Side-chain swaps in a minibinder against a Cys-tRNA deacylase

The target is the Cys-tRNA(Pro)/Cys-tRNA(Cys) deacylase from Bacillota.

Target sequence: MQKTNAMRFLDDLDINYDILEYNASDGKIDGISVAEKIGYSLDMVYKTLVLKGENIFVCIVPVQEEIDLKAMAKAIKEKKVEMIHVKDILTLTGYVRGGCSPFAMKKKYPTYIQEDIILQDEIIVSGGKIGMQIKLKVEDFLKVSEAQIVDVISK

Starting binder sequence: MSKRDEFIEELDKSLRKEYGKQGLDKAIDFIIKTLRNAKSKEEFDKIARRVLLIFGKELVEEYLNQ

Predicted complex (target, then binder):
Amino acid sequence: MQKTNAMRFLDDLDINYDILEYNASDGKIDGISVAEKIGYSLDMVYKTLVLKGENIFVCIVPVQEEIDLKAMAKAIKEKKVEMIHVKDILTLTGYVRGGCSPFAMKKKYPTYIQEDIILQDEIIVSGGKIGMQIKLKVEDFLKVSEAQIVDVISK
Amino acid sequence: MSKRDEFIEELDKSLRKEYGKQGLDKAIDFIIKTLRNAKSKEEFDKIARRVLLIFGKELVEEYLNQ
């Protein structure tokens, strides 16, 4: 099996995770489609968003939700934040769009996660390539991601 | 007042003291509400462990080790 940088990172830390593969050949790689294909609740599947305020940072939110950029700016005490353009994701993270893992990016960015995570036993995120998700215990995720908690989804 | 209620009150105060000025008041509200609404000791302890991992508070570790 060919391992991604995210998988190598977790292996090096002795973190247990499950690999969840899905067929991406139909081009449906959005988070809701992925959750349906792997057969897990939308509450467990999170997407990794790359944003810019004064500096680059990462926010992890449920795939079914949209980030409230004004709430995000307020949460980190910045005037304005914005999504990074899709064309810049590879350069900033080392991952392609649809395969962006929160683990083992090219640089360590400040990381935030939507507060709803404390309700879940396990989290599912990209494994670092299109067609592969990884599932791990939330407590392991919190330990290794060093994520700070926020409330930034649109209602 | 139960030991659980005392713990929740101490955690609320501790988190507000350290993180209230960092824009985390809503997240703290959510955490405290979630702990109060936990329907079993197992659920409560799981949430408390996640809080410990996010904030590193010794009082949470002490509670969990009882």

Nothing here is measured: all structures and all effects on binding are computed predictions.

Trial 1. Predicted binding after Q22W/F30N/I47Y is greatly reduced relative to the starting design, which remains the parent. In the parent, F30 on binder helix 2 rests against E115, D116, I118 and L119 of a target helix. Binder Q22, in a loop, only grazes target A75 and K77, and binder I47, on helix 3, only grazes target I118. The variant cannot be placed reliably on the target, so its contacts are unknown. Replacing a broad nonpolar ring with a small amide plausibly costs much of the packing at position 30, but the two new aromatic side chains could also be responsible.

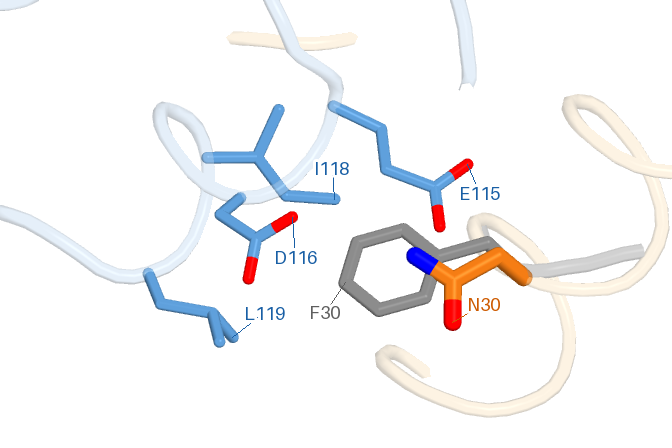
F30N, laid onto the parent's pose, beside target E115, D116, I118 and L119, with the old side chain gray, the new one orange and target residues blue, as in all close-ups. Dashes in these pictures mark polar contacts in a single prediction; the description keeps to bonds found in a majority of the models.

Trial 2. The K26V variant is predicted to bind more loosely than the parent and is dropped. K26, on binder helix 2, makes only glancing contact with target E115 and D151, and the model finds no dependable placement for the valine variant. Both target residues are acidic, so the lysine may supply a charge attraction that does not need close contact. Valine is also less favorable in a helix, which could contribute.

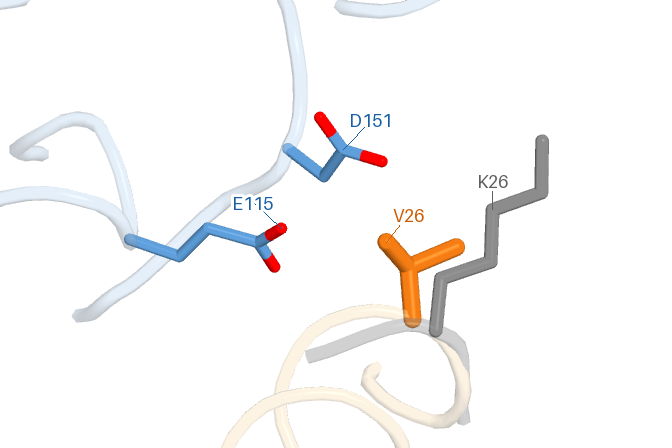
K26V, laid onto the parent's pose, with target E115 and D151.

Trial 3. With the swaps K26E/R49L/I54V, the modelled interaction is undermined, and the parent stays. On binder helix 3, R49 lies against target E139 and forms a salt bridge with it, while I54 sits on target L142 and I149. The variant's binding mode is unresolved, but each swap has a plausible cost. Leucine cannot keep the salt bridge, valine offers less nonpolar surface than isoleucine, and glutamate at binder position 26 would face the acidic target E115 and D151. Their separate effects cannot be told apart.

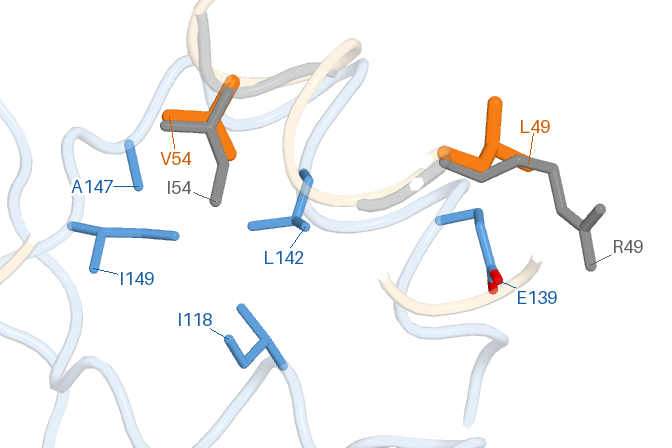
I54V and R49L with target I118, E139, L142, A147 and I149.

Trial 4. In the L53F variant, the predicted association with the target is much weaker than in the parent, and the swap is discarded. L53, on binder helix 3, lies against E139 and L142 of a target helix. With phenylalanine, no trustworthy complex emerges. Since this is the only swap and both side chains are nonpolar, shape is the likely cause: a large, rigid ring may not fit where the two helices meet.

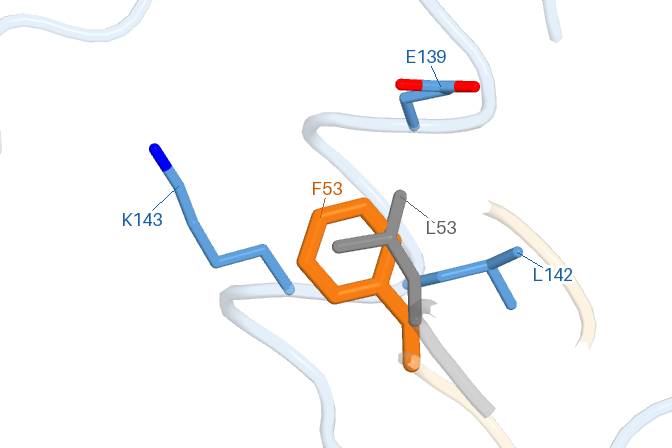
L53F with target E139, L142 and K143.

Trial 5. With F55Y installed, the design is expected to be a superior binder, and it becomes the parent. F55, on binder helix 3, presses against I149 on a target strand, whereas Y55 merely brushes it. Elsewhere, binder A27 comes to rest on target I149, and binder R50 gains packing against target E139. Packing is lost between binder F30 and target D116, binder T34 and target I118, and binder R49 and target E139. Tyrosine's own contacts do not explain the gain. Its hydroxyl may suit a partly exposed position, or may encourage a slightly different seating of the binder.

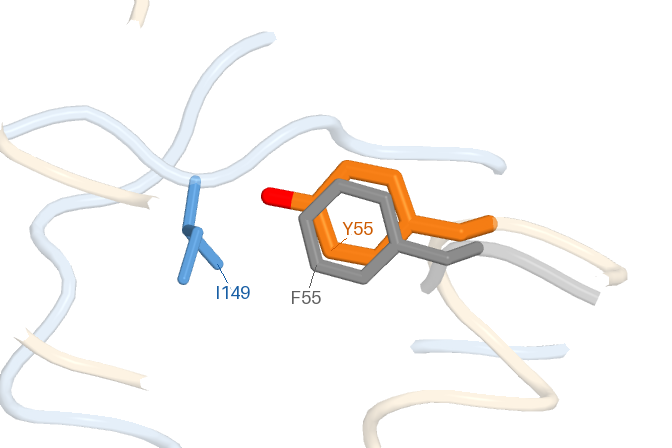
F55Y with target I149.

Trial 6. Put simply, R50L/L53I/I54L is predicted to make the binder hold the target more tightly, and all three helix 3 swaps are carried forward. Binder R50 forms salt bridges with target D121 and E139, hydrogen bonds to the backbone of target I118 and Q120, and lies against target I118, V138, E139 and L142. L50 gives up the polar interactions but keeps all of that packing. Binder I53 retains leucine's contacts with target E139 and L142 and adds target K143, while binder L54 covers target L142 and I149 just as isoleucine does. The surface under position 50 is largely nonpolar, so leucine may fill it without the cost of stripping water from a charged group. No swap is tested alone, however, and the gain belongs to the set.

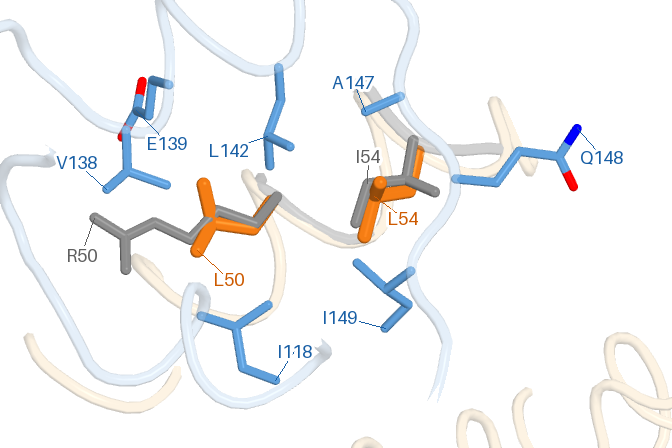
R50L and I54L with target I118, V138, E139, L142, A147, Q148 and I149.

Trial 7. Predicted binding after I31V is essentially unchanged, and the parent keeps its isoleucine. I31, on binder helix 2, leans on target I149, whereas the shorter valine only skims target I118 and I149. The variant also gains a salt bridge between binder K26 and target D151. That pairing may offset the lighter packing, or one methyl group may simply matter little here.

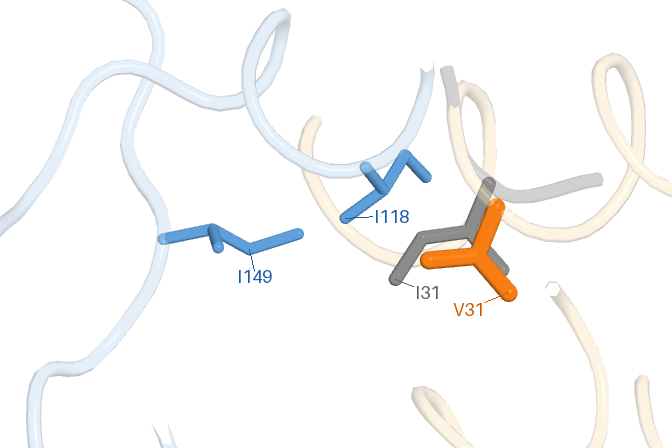
I31V with target I118 and I149.

Trial 8. The Q22Y/L54Y variant is predicted to bind far more loosely than the parent and is set aside. Binder Q22 has only marginal contact with target A75 and K77, whereas binder L54 sits firmly on target L142 and I149. The variant has no well-defined position on the target. Tyrosine at 54 may be too bulky, and its hydroxyl too polar, for that nonpolar site, although the loop swap cannot be excluded as a cause.

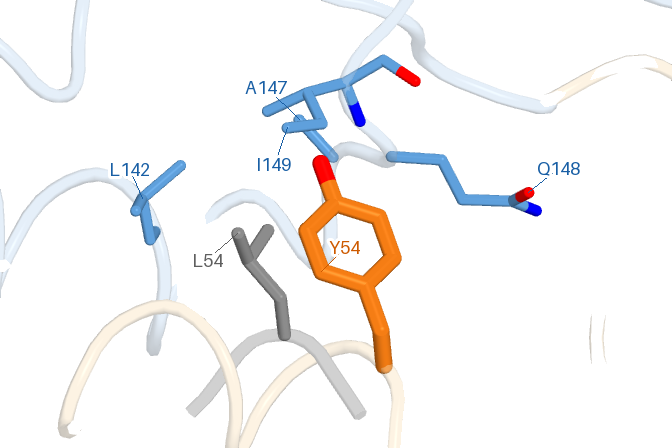
L54Y, laid onto the parent's pose, with target L142, A147, Q148 and I149.

Trial 9. With L54G, the computed interaction is severely undermined, so the parent stands. Glycine removes the whole side chain that spans target L142 and I149, and the model no longer settles on a bound arrangement. This single swap shows that the prediction depends heavily on binder position 54. Lost nonpolar contact is the likely reason, perhaps compounded by glycine's tendency to loosen a helix.

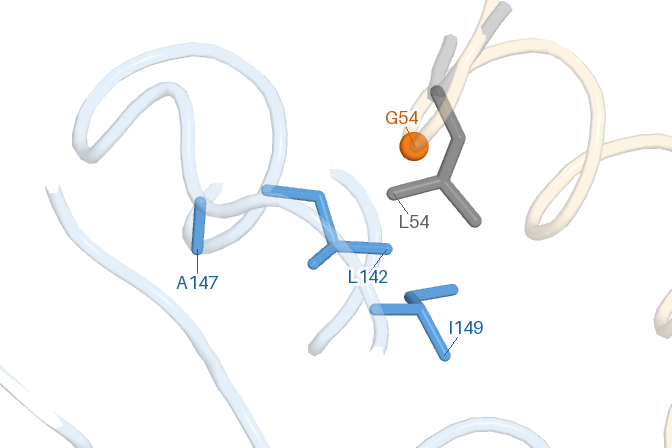
L54G with target L142, A147 and I149.

Trial 10. In the Y55R variant, the modelled association is much weaker than in the parent, and tyrosine is retained. Binder Y55 has only slight contact with target I149, yet the arginine variant cannot be positioned with any certainty. So light a contact does not account for so large an effect. An aromatic ring, common to phenylalanine and tyrosine, may help support the binder's own helices, or a positive charge may be unwelcome beside the nonpolar target I149.

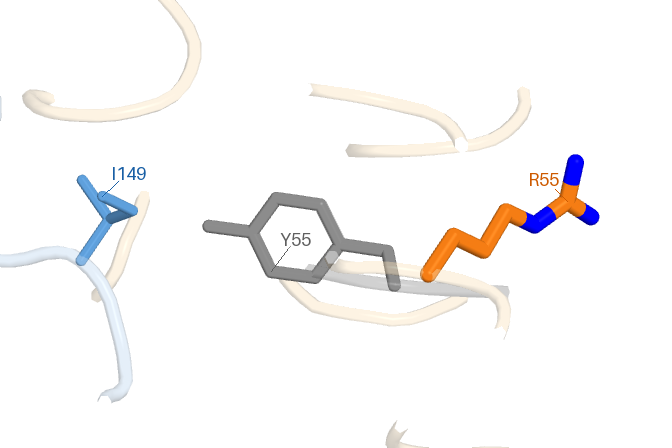
Y55R with target I149.

Trial 11. With L54E installed, the design is expected to be a markedly inferior binder, and the parent is unchanged. Leucine's contact with target L142 and I149 gives way to a complex too uncertain to interpret. Glutamate is of broadly similar size and is comfortable in helices, so the likely problem is a carboxylate set against nonpolar side chains. Together with the glycine result, this suggests that binder position 54 needs both bulk and hydrophobic character.

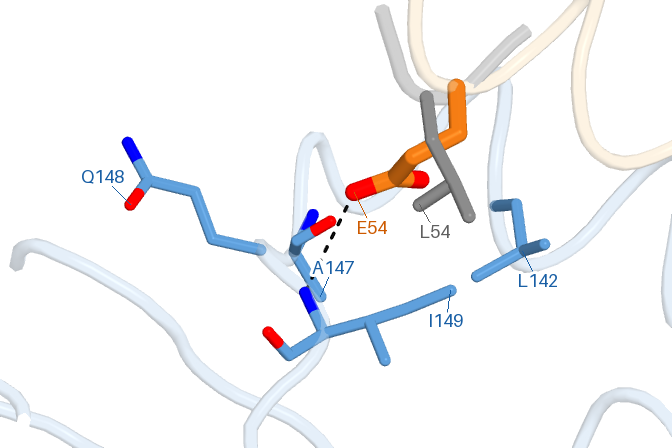
L54E with target L142, A147, Q148 and I149.

Trial 12. In short, K17E/T34S is predicted to make the binder hold the target more tightly, and the variant becomes the parent. Position 17, on binder helix 1, has no persistent target contact as either lysine or glutamate. On binder helix 2, T34 lies against target I118 in this parent, while the smaller S34 only brushes target I118 and L119. These contacts offer no clear explanation for the gain. Serine might let neighboring side chains settle better, or the charge reversal might act within the binder, but neither swap is isolated.

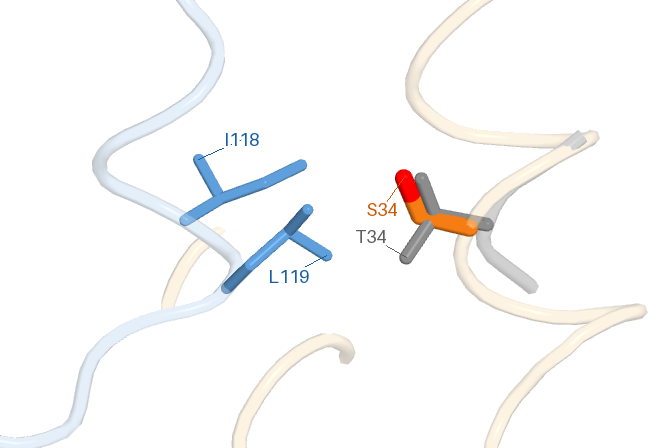
T34S with target I118 and L119.

Trial 13. Predicted binding after K21E/K46H/I53E is sharply reduced, and none of these swaps is kept. On binder helix 3, K46 hydrogen bonds to the backbone of target I118 and Q120 and forms a salt bridge with target D121. H46 keeps the hydrogen bonds but loses the bridge. Binder E53 still lies against target L142 and K143, but isoleucine's packing on target E139 is replaced by a close approach of two negative charges. In the binder loop, K21 only grazes target K77, whereas E21 makes a backbone hydrogen bond to it and the neighboring Q22 loses its own. The loop change looks like an even exchange, so the lost salt bridge and the new repulsion are the likelier causes.

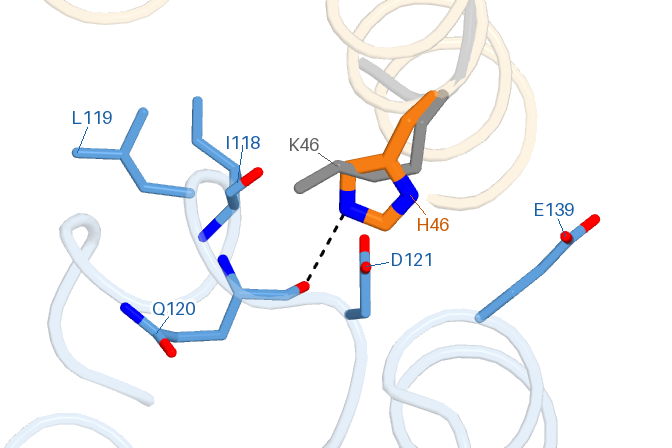
K46H with target I118, L119, Q120, D121 and E139.

Trial 14. The I31A/S34T/I53L variant is predicted to be a far looser binder than the parent, which is retained. In the parent, binder I31 rests on target I149, binder S34 skims target I118 and L119, and binder I53 lies along target E139, L142 and K143. No reliable placement is found for the variant. T34 and L53 both occur in earlier parents, which makes I31A the natural suspect: alanine may be too short for a site that tolerates valine. The two reversions could nevertheless contribute.

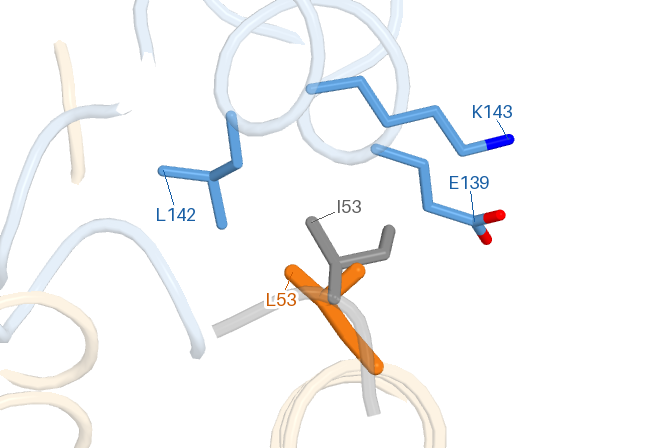
I53L, laid onto the parent's pose, with target E139, L142 and K143.

Trial 15. With F30Y/Y55L, the modelled interaction is badly undermined, and the parent stays. Binder F30 covers target E115, D116, I118 and L119, and binder Y55 lightly meets target I149. How the variant would sit on the target is unclear. A hydroxyl at position 30 may find no room in a closely packed site, while leucine at 55, like arginine before it, removes the aromatic ring. Either swap or both could explain the loss.

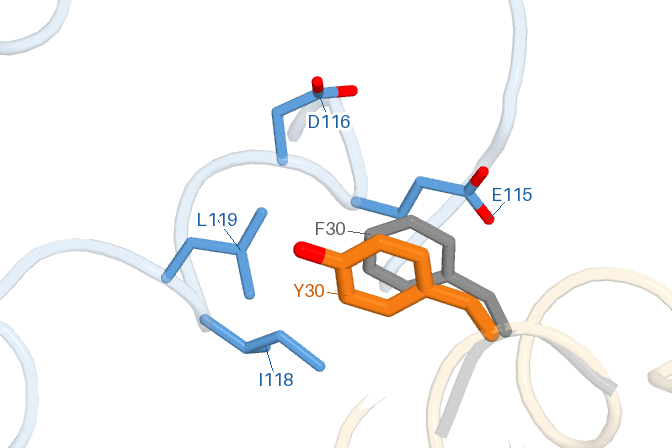
F30Y, laid onto the parent's pose, with target E115, D116, I118 and L119.

Trial 16. In the K26D variant, the predicted association is much weaker than in the parent, and lysine is retained. In this parent, binder K26 forms a salt bridge with D151 in a target loop. Aspartate instead puts a negative charge close to that carboxylate, presumably turning attraction into repulsion. This agrees with the losses for valine alone and for glutamate in combination, and suggests that the position is best served by a positive charge.

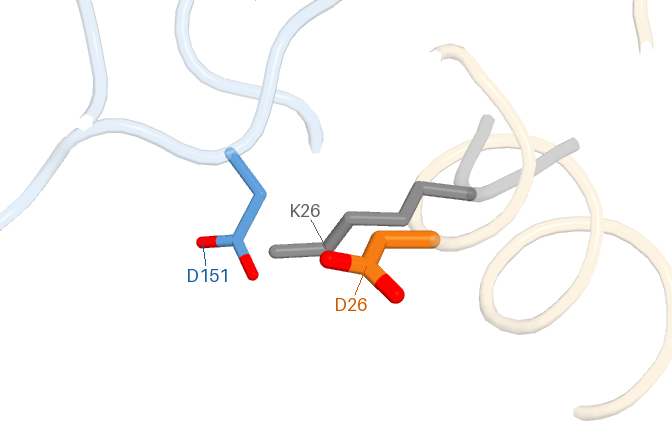
K26D with target D151.

The best design overall is the parent from trial 12, which carries K17E/T34S/R50L/L53I/I54L/F55Y. It is predicted to bind far better than the starting design, and its interface is modelled with confidence.

Final binder sequence: MSKRDEFIEELDKSLREEYGKQGLDKAIDFIIKSLRNAKSKEEFDKIARLVLILYGKELVEEYLNQ

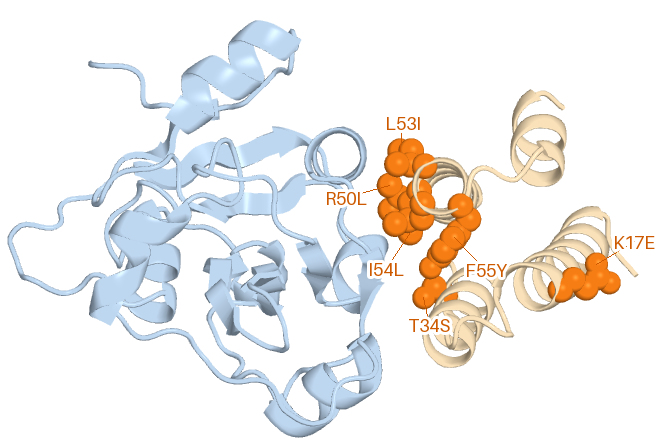
The whole final complex, with the target pale blue, the binder pale orange and the side chains that differ from the start as orange spheres.

The predictions favor a binder whose helices 2 and 3 cover the nonpolar target residues I118, L119, V138, L142 and I149. On helix 3, this is done by medium-sized aliphatic side chains, with leucine at 50, isoleucine at 53 and leucine at 54 favored as a set. Phenylalanine at 53 and glycine or glutamate at 54 are each strongly disfavored, as are combinations containing glutamate at 53 or tyrosine at 54. On helix 2, F30 lies across target E115, D116, I118 and L119, while A27 and I31 meet target I149. Position 31 accepts valine. Both replacements of F30 fare poorly, though only in combination with other swaps. Binder position 55 favors tyrosine over phenylalanine and disfavors arginine, despite little direct contact.

Around this core, the predictions favor positive charges facing the target's acidic residues: binder K26 at target D151, binder K46 at target D121 and binder R49 at target E139. The evidence is most direct for K26. Hydrogen bonds from binder K46 to the backbone of target I118 and Q120, and a backbone hydrogen bond from binder Q22 to target K77, complete the modelled interface. The main things to avoid are acidic side chains near target D151 and E139, and charge, excess bulk or empty space over target L142 and I149.